# Editing a minibinder against a MaoC-like domain

The target is a MaoC-like domain-containing protein from Burkholderiales.

Target sequence: MQNETTLKAGATMSFRKTMTVAEQAFFTGISGNLAPLHVDAAAAREAGFTNMLSFEMAVLALASTCLNRIAGKAWRLGKLDLAFDAPVVVGSTIEAIATVTGVAATALTFDVRCVIDTEDGGRQVIGGTAAMLPLVG

Starting minibinder: GLDEDALRVTVTDGDRTVEITFREFLEELREDDPNLADIVEEMAISPDDSITVSYDAEQDAIEFSNEATGTSLTLNGFAPEDFEEFFEALQ

All structures and binding effects described here come from computation, and none is a laboratory measurement.

## Step 1: L73→V and N76→R

Both positions lie on the binder's fifth strand, where L73 packs against target M13 and I70, and N76 hydrogen-bonds to the backbone of target G10. Relative to the parent sequence (the best design so far, here the starting one), the edits greatly weaken the predicted association.

No reliable bound arrangement emerges. Valine may be too short or arginine too bulky, but the pair cannot be separated.

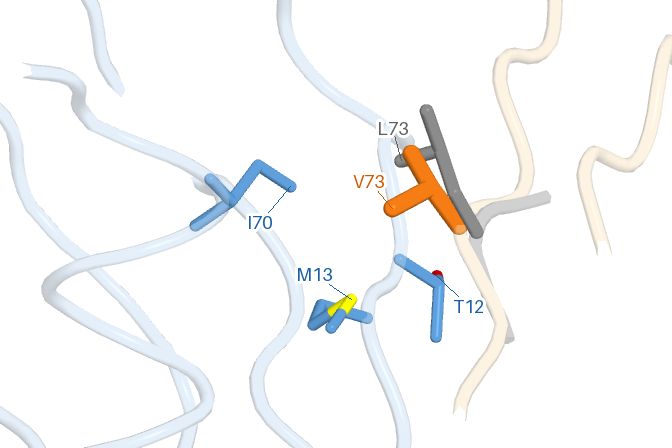
L73→V near target T12, M13 and I70, with the old side chain gray, the new one orange and target residues blue. The close-ups each come from a single predicted structure, whose polar contacts are dashed; only those that persist from model to model count as bonds in the text.

## Step 2: L36→R and N76→F

L36, in the binder's second helix, rests on target T6 and makes a backbone hydrogen bond to it, while N76 bonds to target G10. The model says these edits weaken the interface severely.

It cannot place the binder with confidence. A charge replacing leucine or a large ring replacing asparagine could each be responsible.

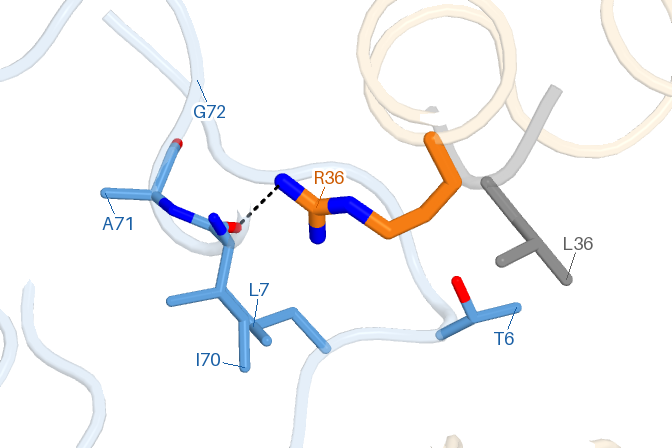
L36→R near target T6, L7 and I70.

## Step 3: T71→E

T71, on the fifth strand, hydrogen-bonds to target R69. With T71→E, predicted affinity stays about where it was.

Glutamate forms a salt bridge with R69 and lies against target M13 and F15, while binder I39 and E42 also reach R69. The cost of stripping water from the charges may cancel these gains. Threonine stays.

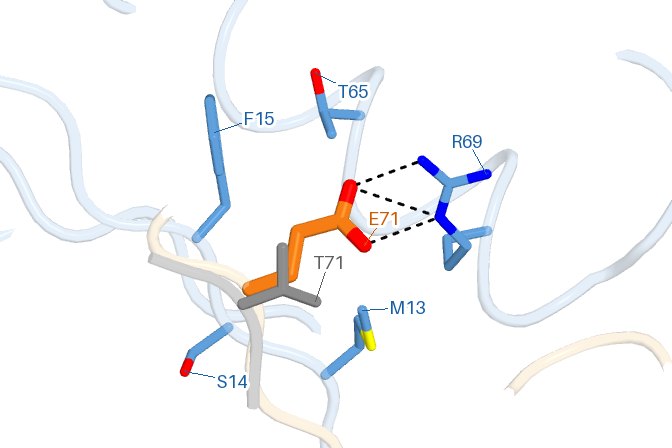
T71→E near target M13, F15 and R69.

## Step 4: N35→H

N35, in the second helix, only grazes target E4 and T6. After N35→H, the binder is expected to gain affinity over the parent sequence.

Histidine packs against target L7 and hydrogen-bonds to the backbone of target I70. Binder D33 and S72 also gain hydrogen bonds, to target T6 and S14 respectively. A ring that offers both packing surface and polar nitrogens seems to suit this spot, and H35 joins the parent sequence.

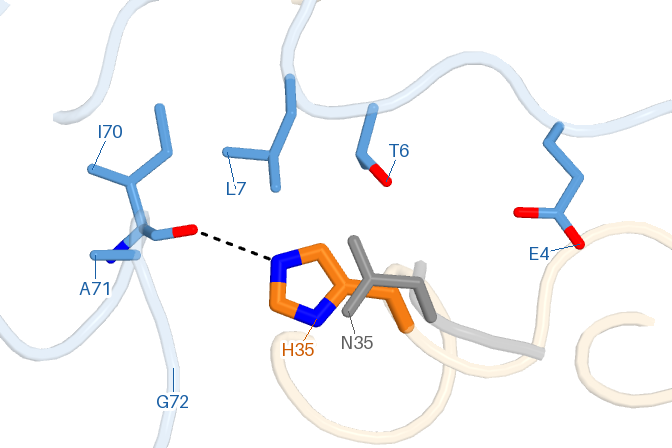
N35→H near target T6, L7 and I70.

## Step 5: I39→M

I39, further along that helix, sits against target I70. Relative to the parent sequence, I39→M makes a poorer predicted binder.

Methionine touches target T6 as well as I70, but binder H35 loses its packing on target L7, and binder S72 its side-chain bond to target S14. The longer, more flexible side chain may hold the helix less precisely.

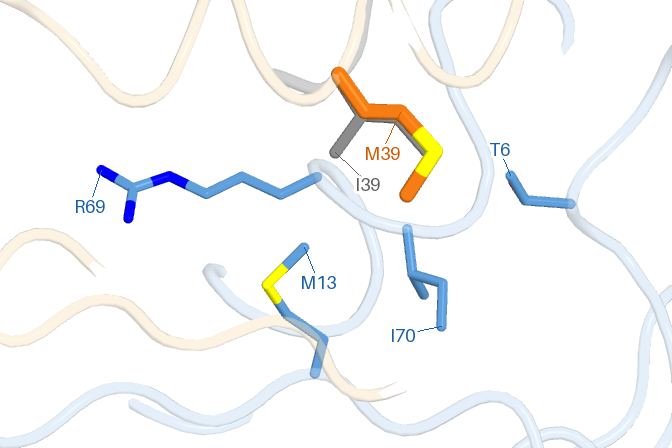
I39→M near target T6, M13, R69 and I70.

## Step 6: D32→Y and G70→A

D32, in the first helix, brushes target N3 and E4. G70, on the fifth strand, pairs backbone to backbone with target R16. For this variant, modelled binding deteriorates.

Tyrosine only skims the target's N-terminus, while alanine keeps the pairing and adds packing on R16. The contacts do not explain the loss.

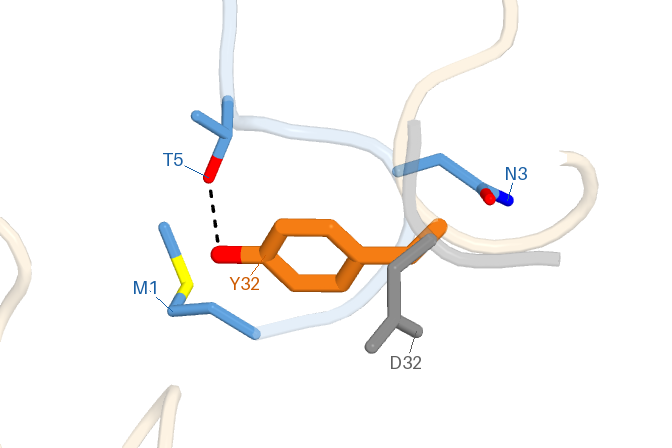
D32→Y near target M1, N3 and T5.

## Step 7: L75→Q

L75, on the fifth strand, nestles against target T6 and A11. Compared with the parent sequence, L75→Q weakens the predicted association.

Glutamine makes only glancing contact, and binder D33, S72 and N76 lose hydrogen bonds to the target. A polar amide is probably a poor substitute for leucine against these small, methyl-bearing side chains.

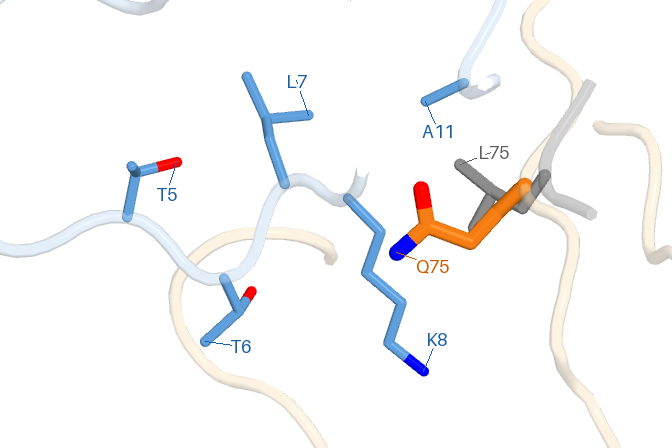
L75→Q near target T6, L7, K8 and A11.

## Step 8: G70→I

Binder G70 meets target R16 through its backbone. The model says G70→I weakens the interface.

Isoleucine packs against R16, but the backbone pairing with it disappears. This position may need glycine's conformational freedom more than extra packing, which would also fit the alanine in step 6.

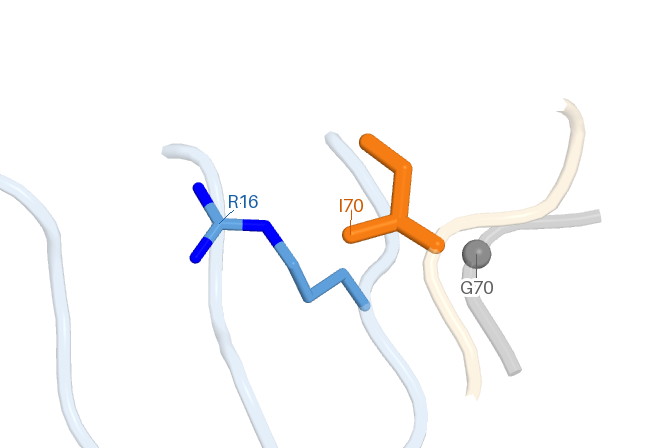
G70→I beside target R16.

## Step 9: P34→R and L75→E

P34, in the second helix, has no lasting target contact, while L75 rests on target T6 and A11. With these edits, predicted affinity falls sharply.

No dependable complex is found. Since glutamine already fares worse at 75, a charge there is a plausible cause, though losing proline could also disturb the helix.

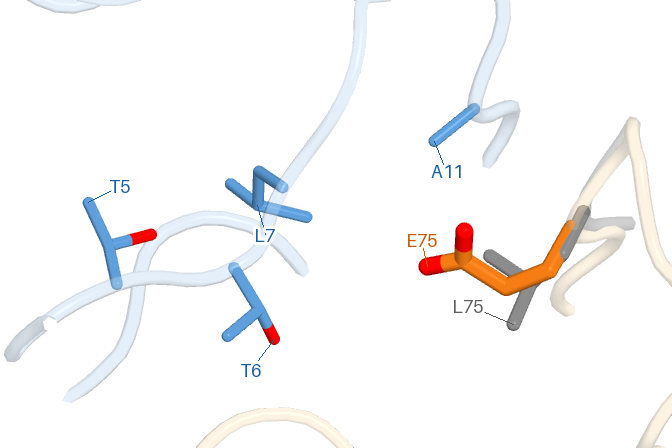
L75→E near target T6, L7 and A11.

## Step 10: H35→L and T71→E

H35 packs against target L7 and bonds to the backbone of target I70, while T71 bonds to target R69. After these edits, the binder is expected to lose affinity relative to the parent sequence.

Glutamate again forms its salt bridge. Leucine keeps the L7 contact but cannot supply histidine's hydrogen bond. T71→E alone was roughly neutral on an earlier parent, so the missing bond is the likelier cause.

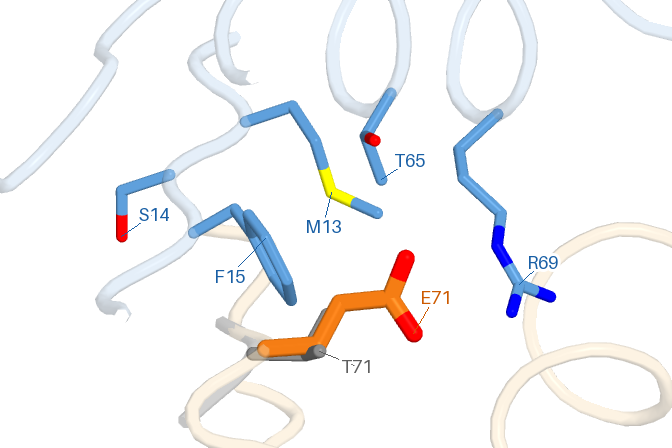
T71→E near target M13, F15 and R69.

## Step 11: N76→P

N76 hydrogen-bonds to the backbone of target G10. Relative to the parent sequence, N76→P makes a better predicted binder.

Proline packs against target G10 and A11 and forms a backbone hydrogen bond to target K8. Binder H35 gains contact with target T6, although binder D33 and L75 give up contacts. The compact, rigid ring may settle this end of the strand in a way that arginine and phenylalanine cannot. P76 is carried forward.

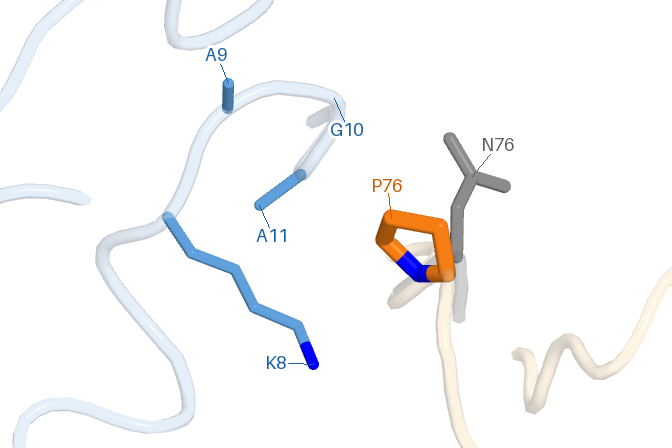
N76→P near target K8, G10 and A11.

## Step 12: S72→I

S72, on the fifth strand, bonds to target S14 through both backbone and side chain. For the S72→I variant, computed binding deteriorates.

The backbone pairing survives, but isoleucine has no hydroxyl to continue the side-chain bond, and binder P76 lets go of target K8. A small polar residue appears to suit the position opposite S14.

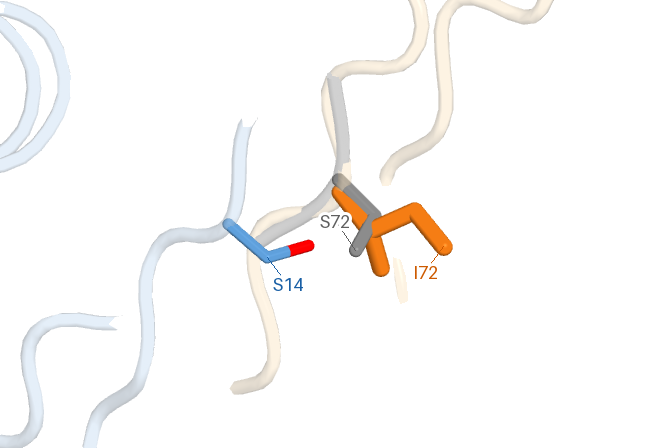
S72→I beside target S14.

## Step 13: T74→I and L75→Q

T74 pairs with the backbone of target T12, and its neighbor L75 lies against target T6. Compared with the parent sequence, the edits greatly weaken the predicted association.

Isoleucine preserves the pairing, but glutamine again makes only faint contact, and binder S72 and P76 lose hydrogen bonds. Glutamine probably accounts for part of the loss, as in step 7. Isoleucine's share is unknown.

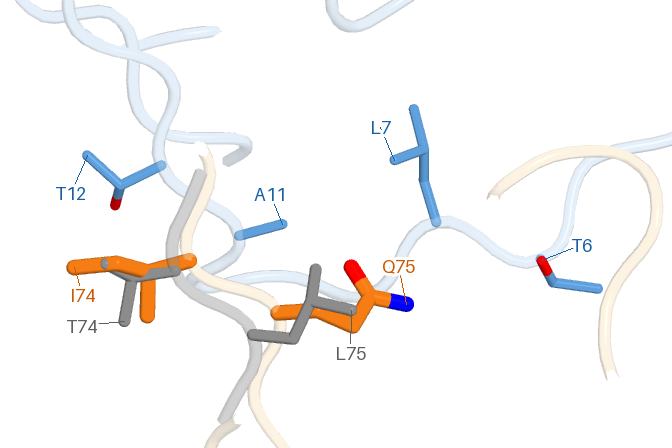
T74→I and L75→Q near target T6, L7, A11 and T12.

## Step 14: D33→A and L73→K

D33, in a binder loop, lightly touches target N3, T5 and T6, while L73 packs against target M13 and I70. The model says these edits weaken the interface drastically.

It finds no trustworthy bound position. Lysine would bring a charge into a hydrophobic patch, which is usually costly, but the alanine may contribute too.

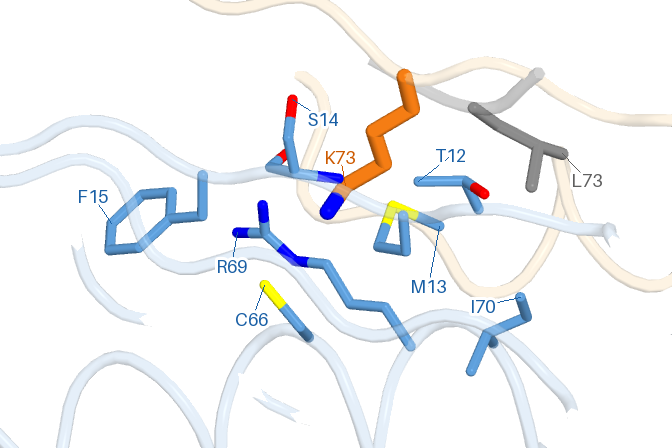
L73→K laid onto the earlier design's pose, near target M13, F15 and I70.

## Step 15: I39→M

In the parent sequence, which now carries P76, I39 touches both target T6 and I70. With I39→M, predicted affinity falls.

Methionine reaches the same residues, so the contacts offer no explanation. Together with step 5, this suggests a preference for isoleucine's stiffer, branched shape.

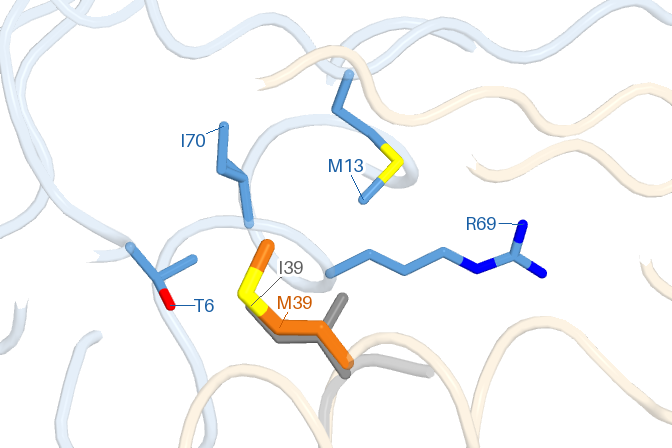
I39→M near target T6 and I70.

## Step 16: S72→D and L73→I

S72 bonds to target S14, and L73 rests on target M13 and I70. After these edits, the binder is expected to show a large loss of affinity.

Aspartate keeps only the backbone pairing with S14, and isoleucine touches M13 but no longer I70. Either loss could matter. Like valine, isoleucine branches close to the backbone and may lack leucine's reach.

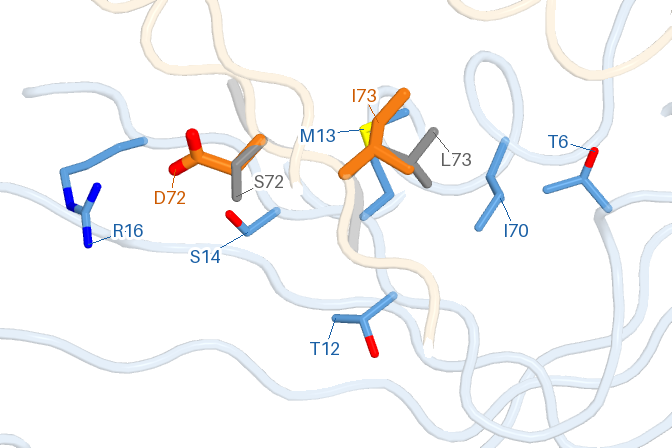
S72→D and L73→I near target M13, S14 and I70.

## Step 17: L36→Q and I39→Y

In the second helix, L36 now only brushes target T6, while I39 packs against target T6 and I70. Relative to the parent sequence, the edits make a much poorer predicted binder.

Glutamine holds no lasting contact, and tyrosine lies against target L7 instead of T6 and I70. The ring may be too large for isoleucine's place, though the effects are not separated.

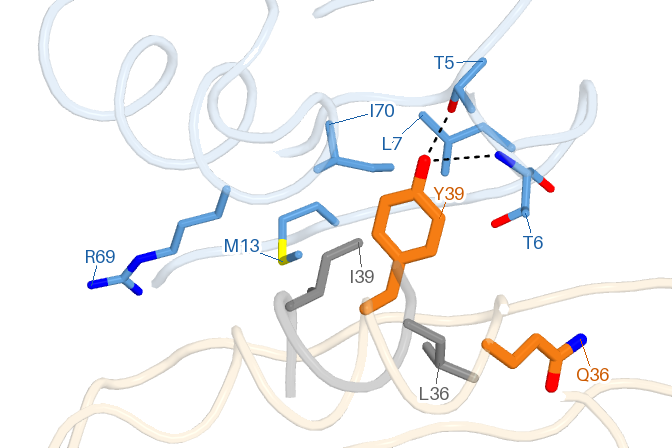
I39→Y and L36→Q near target T6, L7 and I70.

## Step 18: A68→Q and T69→E

Both positions lie in the binder loop leading into the fifth strand. A68 has no lasting target contact, and T69 grazes target F15 and R16. For this variant, modelled binding improves.

Neither new residue engages the target more closely. Elsewhere, binder L36 packs against target T6 and binder T71 bonds to the backbone of target S14, while binder P76 loses its contacts with target K8 and A11. Glutamate might be attracted to target R16, but the contacts establish no cause and neither edit can be credited alone. Both are kept.

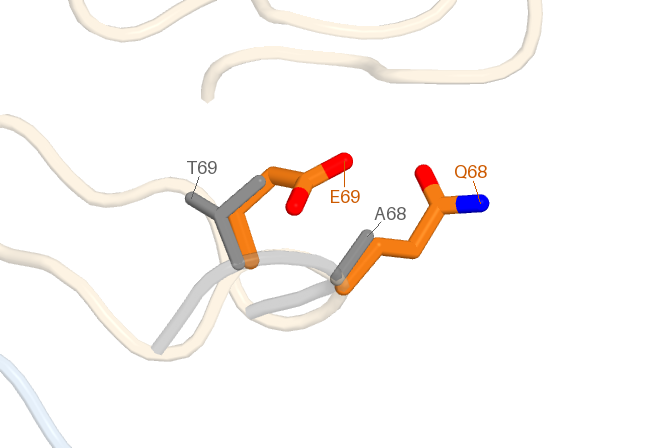
T69→E and A68→Q, with no target residue close enough to be drawn.

## The resulting design

The best design carries N35→H, A68→Q, T69→E and N76→P. It is predicted to bind far better than the starting minibinder, with a confidently modelled interface.

Final sequence: GLDEDALRVTVTDGDRTVEITFREFLEELREDDPHLADIVEEMAISPDDSITVSYDAEQDAIEFSNEQEGTSLTLPGFAPEDFEEFFEALQ

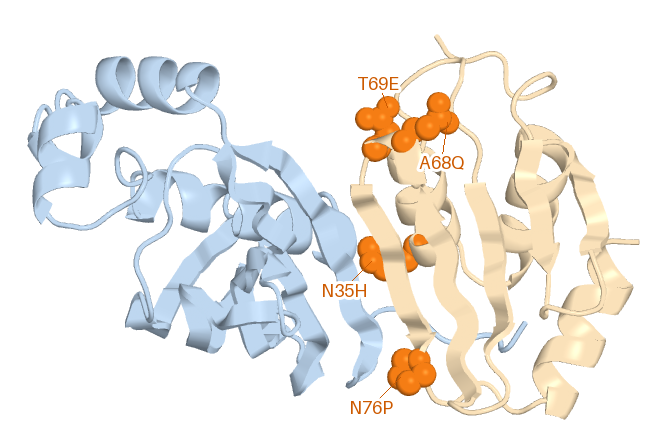
The final complex, with the target pale blue, the binder pale orange and side chains that differ from the start as orange spheres.

## What this target wants

The predictions favor a binder strand that pairs with the target's own, with binder G70, S72 and T74 facing target R16, S14 and T12. They favor glycine at 70, serine's hydroxyl at 72 and a compact proline at 76, against target G10. Leucines at 73 and 75 cover target M13 and I70, and target T6 and A11, respectively. Binder position 71 accepts threonine or glutamate beside target R69.

On the binder's second helix, they favor histidine at 35, which both packs against target L7 and bonds to the backbone of target I70, and isoleucine at 39, against target T6 and I70. Binder L36, F78 and F86 add hydrophobic contact with target M1. The Q68 and E69 loop pair is favored for reasons that remain unclear.

Single edits argue against isoleucine at binder positions 70 and 72, methionine at 39 and a polar amide at 75. Paired edits give less certain warnings against replacing L36 or L73, putting a charge at 75, or placing large side chains at 39 or 76.